The binder covers a surface made mostly of strands on a bacterial TIGR03067 domain-containing protein, where arginines, threonines and small nonpolar side chains lie side by side. It is a nanobody, numbered sequentially along its chain rather than by an antibody scheme. Every structure and binding effect described here is computed, and none has been measured.

Target sequence: MARNSMVTAVLAVVLAGCAHASAGSAGVQPEPSASIAESSLAGHWQGTAWETGAHLIQGAAPIDVRLADDGTWRGTIGKASAAGTARMRKGRLVLTGTARTPDGRHDPVSYVLGGDSTRRWGEVVATFSGRPTHAEISLQKTSS

Starting nanobody: EVQLVESGGGLVQAGGSLRLSCVASGIDSDLDDTAWYRQPPGNERDWVATIFDDSTYYADSVKGRFTVSRDNAKNTLYLQMNSLEPEDTATYYCWDIFNRIWGQGTLVTVSS

Here is the predicted structure of the unmutated complex.
Amino acid sequence: MARNSMVTAVLAVVLAGCAHASAGSAGVQPEPSASIAESSLAGHWQGTAWETGAHLIQGAAPIDVRLADDGTWRGTIGKASAAGTARMRKGRLVLTGTARTPDGRHDPVSYVLGGDSTRRWGEVVATFSGRPTHAEISLQKTSS
Amino acid sequence: EVQLVESGGGLVQAGGSLRLSCVASGIDSDLDDTAWYRQPPGNERDWVATIFDDSTYYADSVKGRFTVSRDNAKNTLYLQMNSLEPEDTATYYCWDIFNRIWGQGTLVTVSS
Repeated sequence: MARNSMVTAVLAVVLAGCAHASAGSAGVQPEPSASIAESSLAGHWQGTAWETGAHLIQGAAPIDVRLADDGTWRGTIGKASAAGTARMRKGRLVLTGTARTPDGRHDPVSYVLGGDSTRRWGEVVATFSGRPTHAEISLQKTSS
Repeated sequence: EVQLVESGGGLVQAGGSLRLSCVASGIDSDLDDTAWYRQPPGNERDWVATIFDDSTYYADSVKGRFTVSRDNAKNTLYLQMNSLEPEDTATYYCWDIFNRIWGQGTLVTVSS
């Protein structure tokens, strides 16, 4: 079942990059939040997206992604290759990006997950074949 | 609570341009993690574009023609739509990803 527990953390991202010469990129988060590195979230994450709601005609889609200390992530969702950026906001891990399906289309990824450094989960609007649907997401970190 | 109000829709000829706005209000409202969706007549909502921490993502059907942007001082998200086609006819919604809130929508009709 969906769990919506959240852990709040706050921190500037000054020390996270390998290129310390400049931290002034446009797009620095407007509200201070703990970085992916400071939240101990970087690593390999595996789990499922389970469609729910009136549009459900498919079972679970496996998720296999790697999340880096700088907040970039990549991997697979179902049969789609996926990539994007992530940040912490009010204790929730926000994964955003796109998934490229085998037929070449790009679907959005917009996951907002509660939990801790080893388990994340949430009920989200996920996109399957370009159409939004409700889904339960459950991920477990399997390695750093 | 967070509320989203879209505006700027209307009737436009094919090839034309239109700029939609989505204004967020309420306690802790912002547009850091926000998307545009559209619902063509008789169809389900389709993803259009996402803005996230100044990164932007676009559906294939609109890439190169639509641009999403944000004005944090006005707490407003914009969708600039250029080179409009009849297939762009839809009700357009903004969606707050973090708070899981939809706006009420604004209708765009593109005529031949």

In the starting model, the binder's CDR1 aspartates face the target's Arg87 and Arg89, CDR2 lies over Thr96 and its neighbors, and CDR3 reaches Val94, Val112 and Val125. Framework residues meet His106, Pro108, Arg131 and Pro132. All mutations are in the binder, and each variant is built on and compared with the best design so far.

What does Trp95Ile, in CDR3, do to the starting design? It is predicted to bind far worse. The tryptophan rests against the target's Val125, whereas the isoleucine variant cannot be placed reliably on the target. Isoleucine is also nonpolar, so the broad indole ring probably supplies reach or support that a smaller side chain cannot.

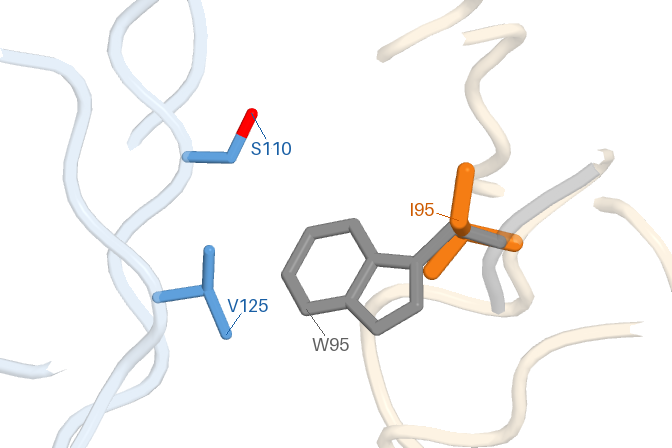
Trp95Ile near the target's Ser110 and Val125, overlaid on the earlier pose, with the old side chain gray, the new one orange and target residues blue. The close-ups each come from a single predicted structure, whose polar contacts are dashed; the description keeps to bonds found in a majority of the models.

How does the design fare with Phe52Gln in CDR2 and Phe98Asp in CDR3? Predicted binding is far worse, with no dependable pose. The binder's Phe52 originally covers the target's Thr85, Ala86, Arg87, Val94 and Thr96, while Phe98 lies against Arg89, Lys90, Arg92, Val94 and Val112. Both rings give way to polar groups, which may sacrifice too much nonpolar contact, but the effects of the two mutations cannot be separated.

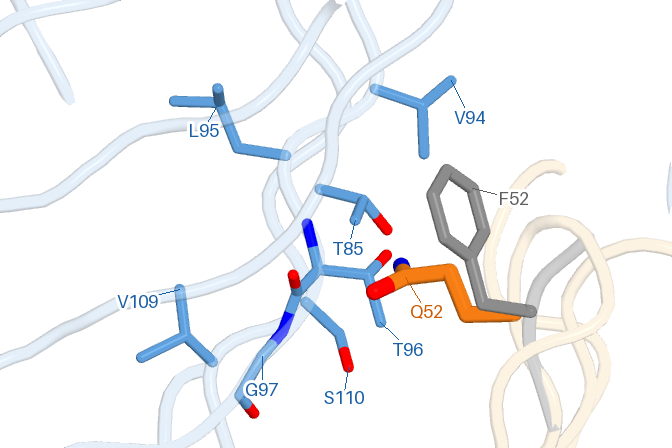
Phe52Gln overlaid on the earlier pose, near the target's Thr85, Val94, Thr96 and Ser110.

What follows from Tyr57Asp in CDR2? This variant is predicted to bind far better. The tyrosine lies over the target's Thr96, Gly97 and Thr98, whereas aspartate forms hydrogen bonds with Thr98 and His106. A short polar side chain seems to suit this polar patch better than a bulky ring. In the framework, the binder's Tyr37 gains a hydrogen bond to Thr127, and Trp47 gains contact with His106 and a backbone hydrogen bond with Gly130. Although the binder's Phe52 leaves Ala86 and Asp60 loses its bond to the His106 backbone, this becomes the best design so far.

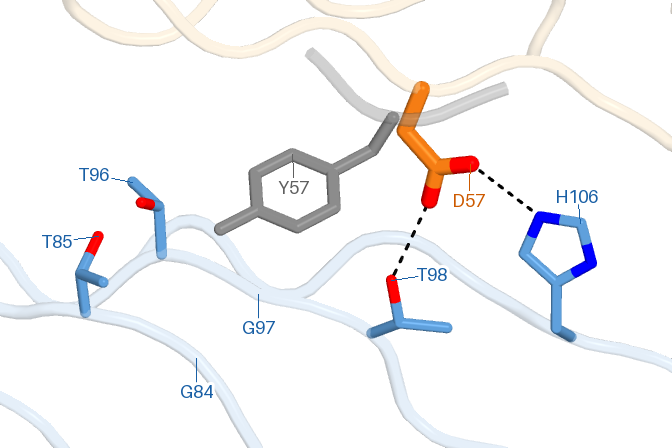
Tyr57Asp with the target's Thr96, Gly97, Thr98 and His106.

Suppose Thr34Ala in CDR1 is combined with Asp57Tyr? The pair is predicted to bind far worse. Position 34 makes no lasting target contact with either side chain. The restored tyrosine leans on the target's Gly97 and Thr98 in place of the aspartate's hydrogen bonds, and the binder's Trp47 and Tyr58 lose touch with His106. A salt bridge gained between the binder's Asp32 and Arg87 does not compensate. The reversal at 57 is the likely cause, given the previous result, and Asp57 stays.

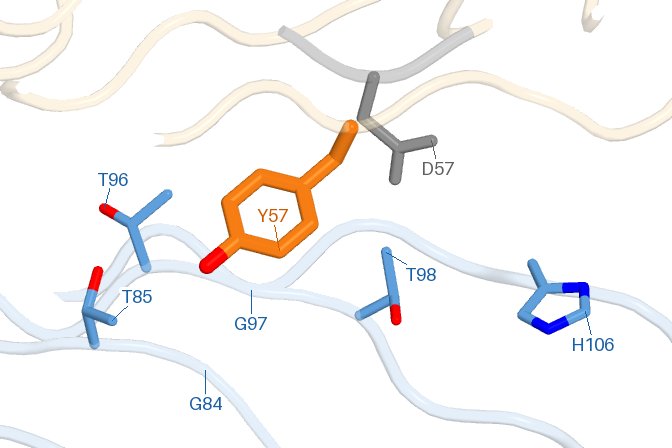
Asp57Tyr beside the target's Thr96, Gly97, Thr98 and His106.

How do Asp33Glu in CDR1 and Phe98Asp behave together? The prediction is far worse binding, and the pose is too uncertain to read. The binder's Asp33 forms salt bridges with the target's Arg87 and Arg89, and glutamate preserves its charge. Replacing Phe98 is the more drastic change. An acid might seem a good match for Arg89, Lys90 and Arg92, but it cannot cover their carbon stems and the nearby valines as a ring does. This pair alone does not establish which mutation is responsible.

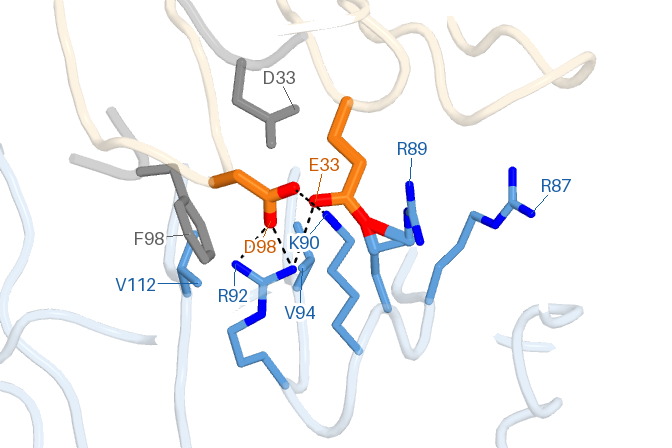
Phe98Asp and Asp33Glu with the target's Arg87, Arg89, Lys90, Arg92, Val94 and Val112.

What happens with Trp95Asp? It is expected to bind far worse. The contact with the target's Val125 disappears, the aspartate finds no regular partner, and the nanobody adopts a different pose. Together with the isoleucine result, this suggests that the large ring helps seat the binder.

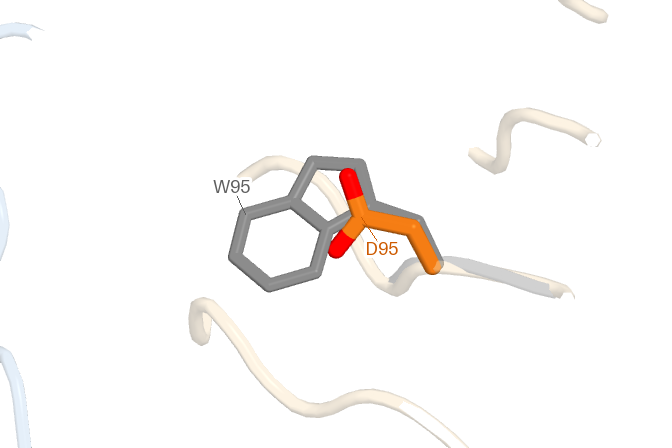
Trp95Asp, with the old binder overlaid on the new pose and no target residue near enough to draw.

Now consider Phe98Val: what is its effect? Modelled binding is far worse, and no trustworthy placement emerges. Valine keeps the nonpolar character of phenylalanine, but is probably too short to span the target's surface from Arg89, Lys90 and Arg92 across to Val94 and Val112.

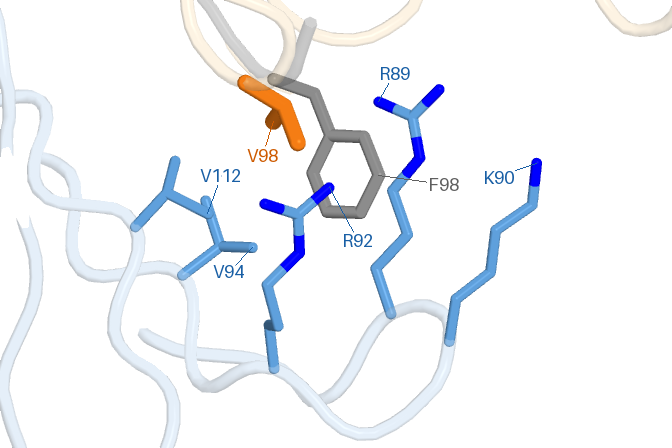
Phe98Val overlaid on the earlier pose, among the target's Arg89, Lys90, Arg92, Val94 and Val112.

And Phe98Tyr, which adds a hydroxyl to the ring? This variant is also predicted to bind far worse. Tyrosine still touches the target's Arg89, Lys90, Arg92 and Val112, and gains a hydrogen bond to the Arg89 backbone, but it no longer reaches Val94. Farther away, the binder's Tyr37 loses its bond to Thr127, and Trp47 and Tyr58 lose His106. Accommodating the hydroxyl may disturb the wider fit, so an added hydrogen bond need not be a net gain.

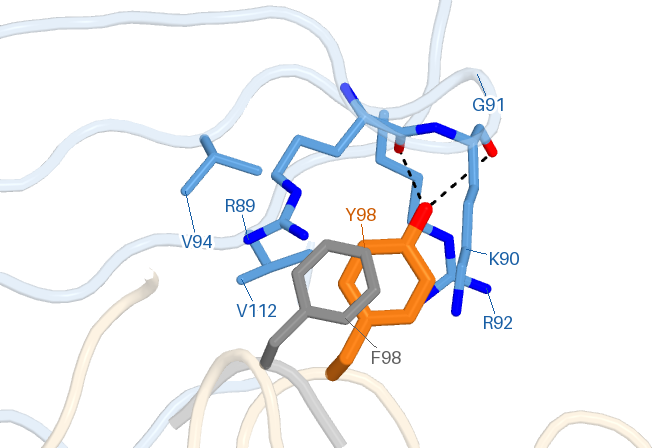
Phe98Tyr with the target's Arg89 to Arg92, Val94 and Val112.

What does Asp33Glu do by itself? Predicted binding is about the same. Glutamate keeps the salt bridges to the target's Arg87 and Arg89 and adds contact with Val94, while the binder's Asp60 loses a hydrogen bond to His106. Asp33 is retained. Since the longer acid is tolerated, Phe98Asp probably explains the result when the two are combined.

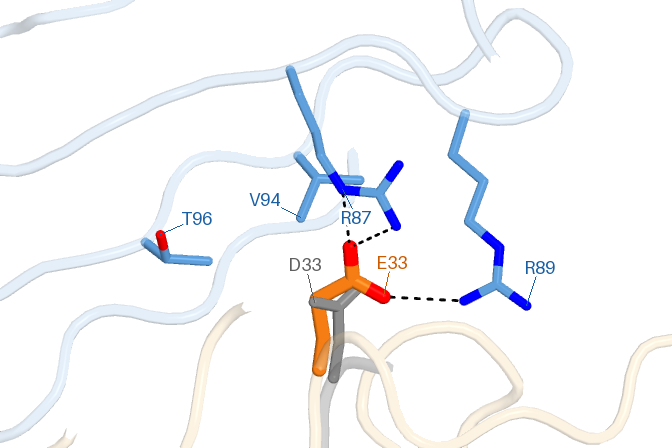
Asp33Glu with the target's Arg87, Arg89, Val94 and Thr96.

What comes of pairing Asp33Tyr with Phe98Tyr? The variant is predicted to bind far worse and has no reliable pose. It removes the acid facing the target's Arg87 and Arg89 and alters the ring beside Val94. Phe98Tyr is enough to cause a large predicted loss by itself, so little can be concluded about tyrosine at 33.

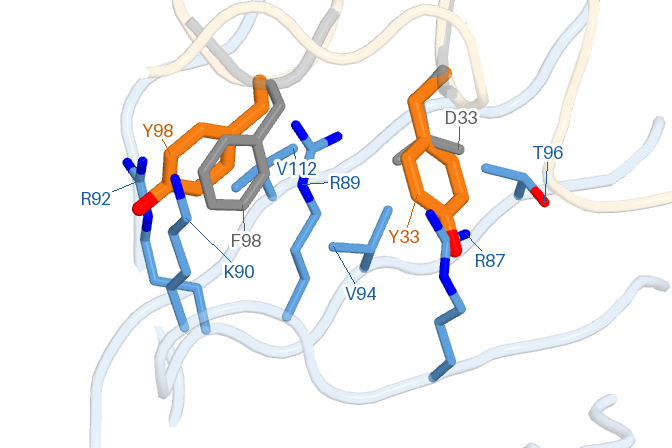
Phe98Tyr and Asp33Tyr overlaid on the earlier pose, near the target's Arg87, Arg89, Arg92, Val94 and Val112.

How about Asp33Leu with Asp57Asn? Expected binding is essentially unchanged. Leucine trades the salt bridges for contact with the target's Val94, and asparagine rests on Gly97 and Thr98 without the aspartate's hydrogen bonds. The pose shifts: the binder's Asp32 pairs with Arg89, Asp53 bonds to the target's Ser33, and Trp47 moves from His106 to Thr98, while Tyr58 loses His106 and Phe98 loses Arg89. The new contacts may offset the losses, so neither acid appears indispensable in this combination. The variant is not carried forward.

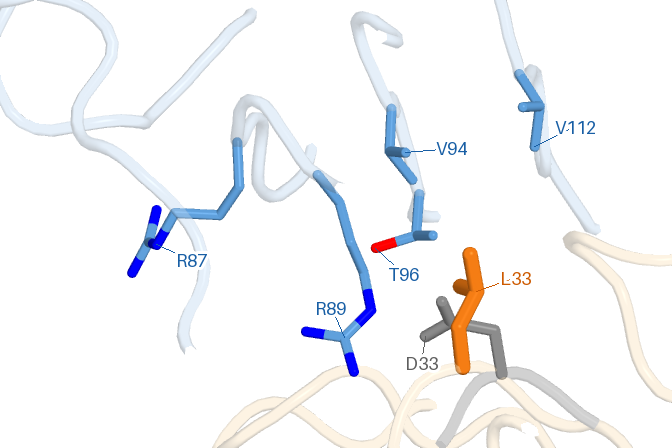
Asp33Leu with the target's Arg87, Arg89, Val94, Thr96 and Val112.

What is the effect of Thr34Ala alone? It is predicted to bind better and becomes the best design so far. Neither side chain holds a consistent contact with the target. The binder's Phe52 moves from Arg87 and Val94 to Ser110, and Asp60 loses its hydrogen bond to His106. These contacts do not readily explain the gain, though a smaller residue may let neighboring side chains settle differently. The result also supports Asp57Tyr as the harmful half of the earlier pair.

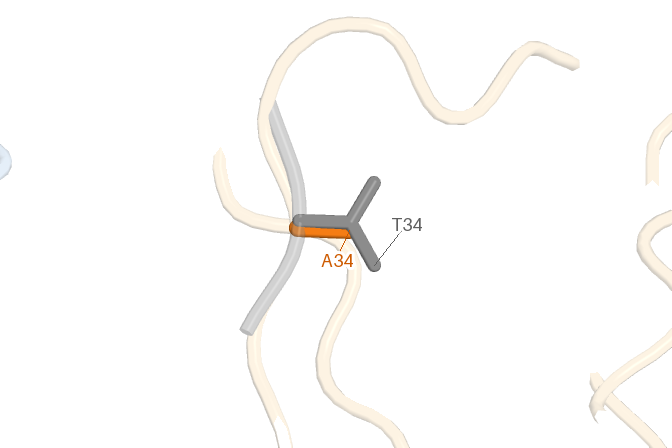
Thr34Ala, with no target residue close enough to show.

What does Ser55Asp in CDR2 bring? The computed result is worse binding. The serine has no persistent target partner, and the aspartate only grazes the target's Ser33 and Arg87, with the nanobody in a different pose. Adding an acid near an arginine evidently does not guarantee a salt bridge, and the cause of the loss is unclear. Ser55 stays.

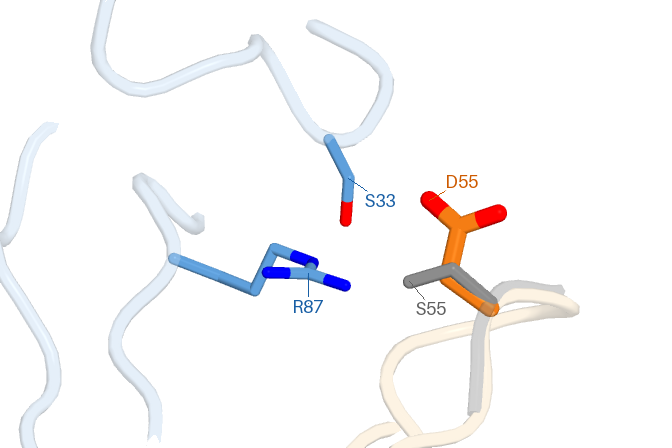
Ser55Asp near the target's Ser33 and Arg87, with the old binder overlaid on the new pose.

How does Phe98Leu compare? It is predicted to bind far worse. Leucine still meets the target's Arg89, Lys90 and Arg92, but misses Val94 and Val112. The pose shifts, bringing the binder's Phe52 against Thr85, Arg87 and Val94, while framework residues Tyr37, Arg45 and Asp46 lose Thr127, Pro132 and Arg131, respectively. Phenylalanine's flat ring seems to reach both valines in a way that leaves the framework in place.

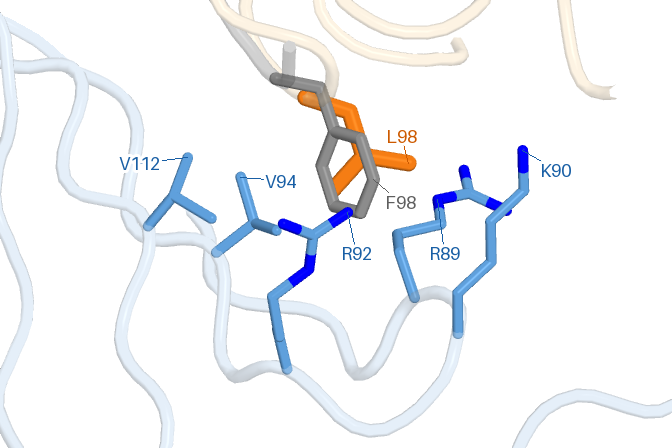
Phe98Leu with the target's Arg89, Lys90, Arg92, Val94 and Val112.

What happens when Asp30Ser in CDR1 joins Phe52His? The pair is predicted to bind better, and both mutations are kept. Serine replaces a salt bridge to the target's Arg89 with hydrogen bonds to the same residue, including one through the backbone. Histidine retains phenylalanine's contacts with Thr96 and Ser110 and adds a hydrogen bond to Ser110, as a polar ring can beside a hydroxyl. The binder's Asp53 also gains a salt bridge with Arg87. Neither mutation is tested alone, so the credit belongs to the pair.

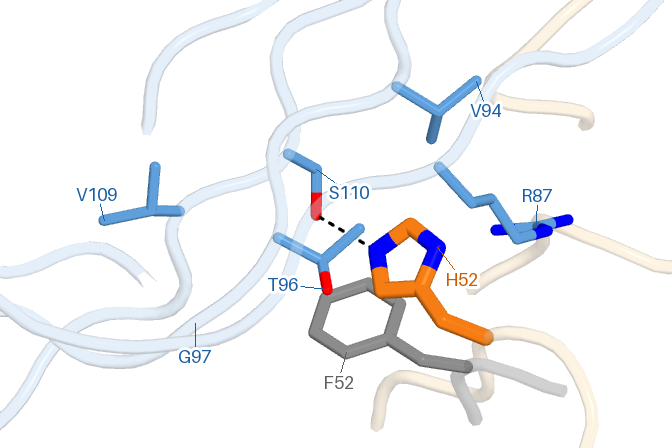
Phe52His with the target's Arg87, Val94, Thr96 and Ser110.

The best design overall carries Asp30Ser, Thr34Ala, Phe52His and Tyr57Asp. It is predicted to bind far better than the starting nanobody, and its interface is modelled with confidence.

Final nanobody: EVQLVESGGGLVQAGGSLRLSCVASGIDSSLDDAAWYRQPPGNERDWVATIHDDSTDYADSVKGRFTVSRDNAKNTLYLQMNSLEPEDTATYYCWDIFNRIWGQGTLVTVSS

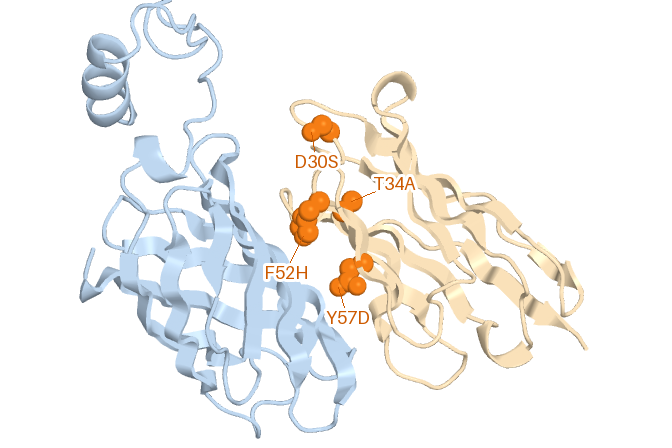
The final complex, with the target pale blue, the binder pale orange and the side chains that differ from the start as orange spheres.

What, then, does this target want from a binder? The predictions favor two aromatic anchors in CDR3: Trp95 against the target's Val125, and Phe98 across Val94, Val112 and the stems of Arg89, Lys90 and Arg92. They favor a small polar residue at binder position 57, with aspartate the best supported, facing Thr98 and His106. Alanine is preferred to threonine at 34, and Ser30 with His52 provides hydrogen bonds to Arg89 and Ser110.

Binder acids at 28, 33 and 53 complement the target's Lys90, Arg87 and Arg89, although position 33 tolerates glutamate and, alongside Asn57, leucine. The framework contacts of Tyr37, Glu44, Arg45, Asp46 and Trp47 with the target's His106, Pro108, Thr127 and Gly130 to Pro132 also appear worth preserving. The predictions argue against replacing either CDR3 anchor, even with a similar residue, against a bulky tyrosine at 57, and against an extra acid at 55.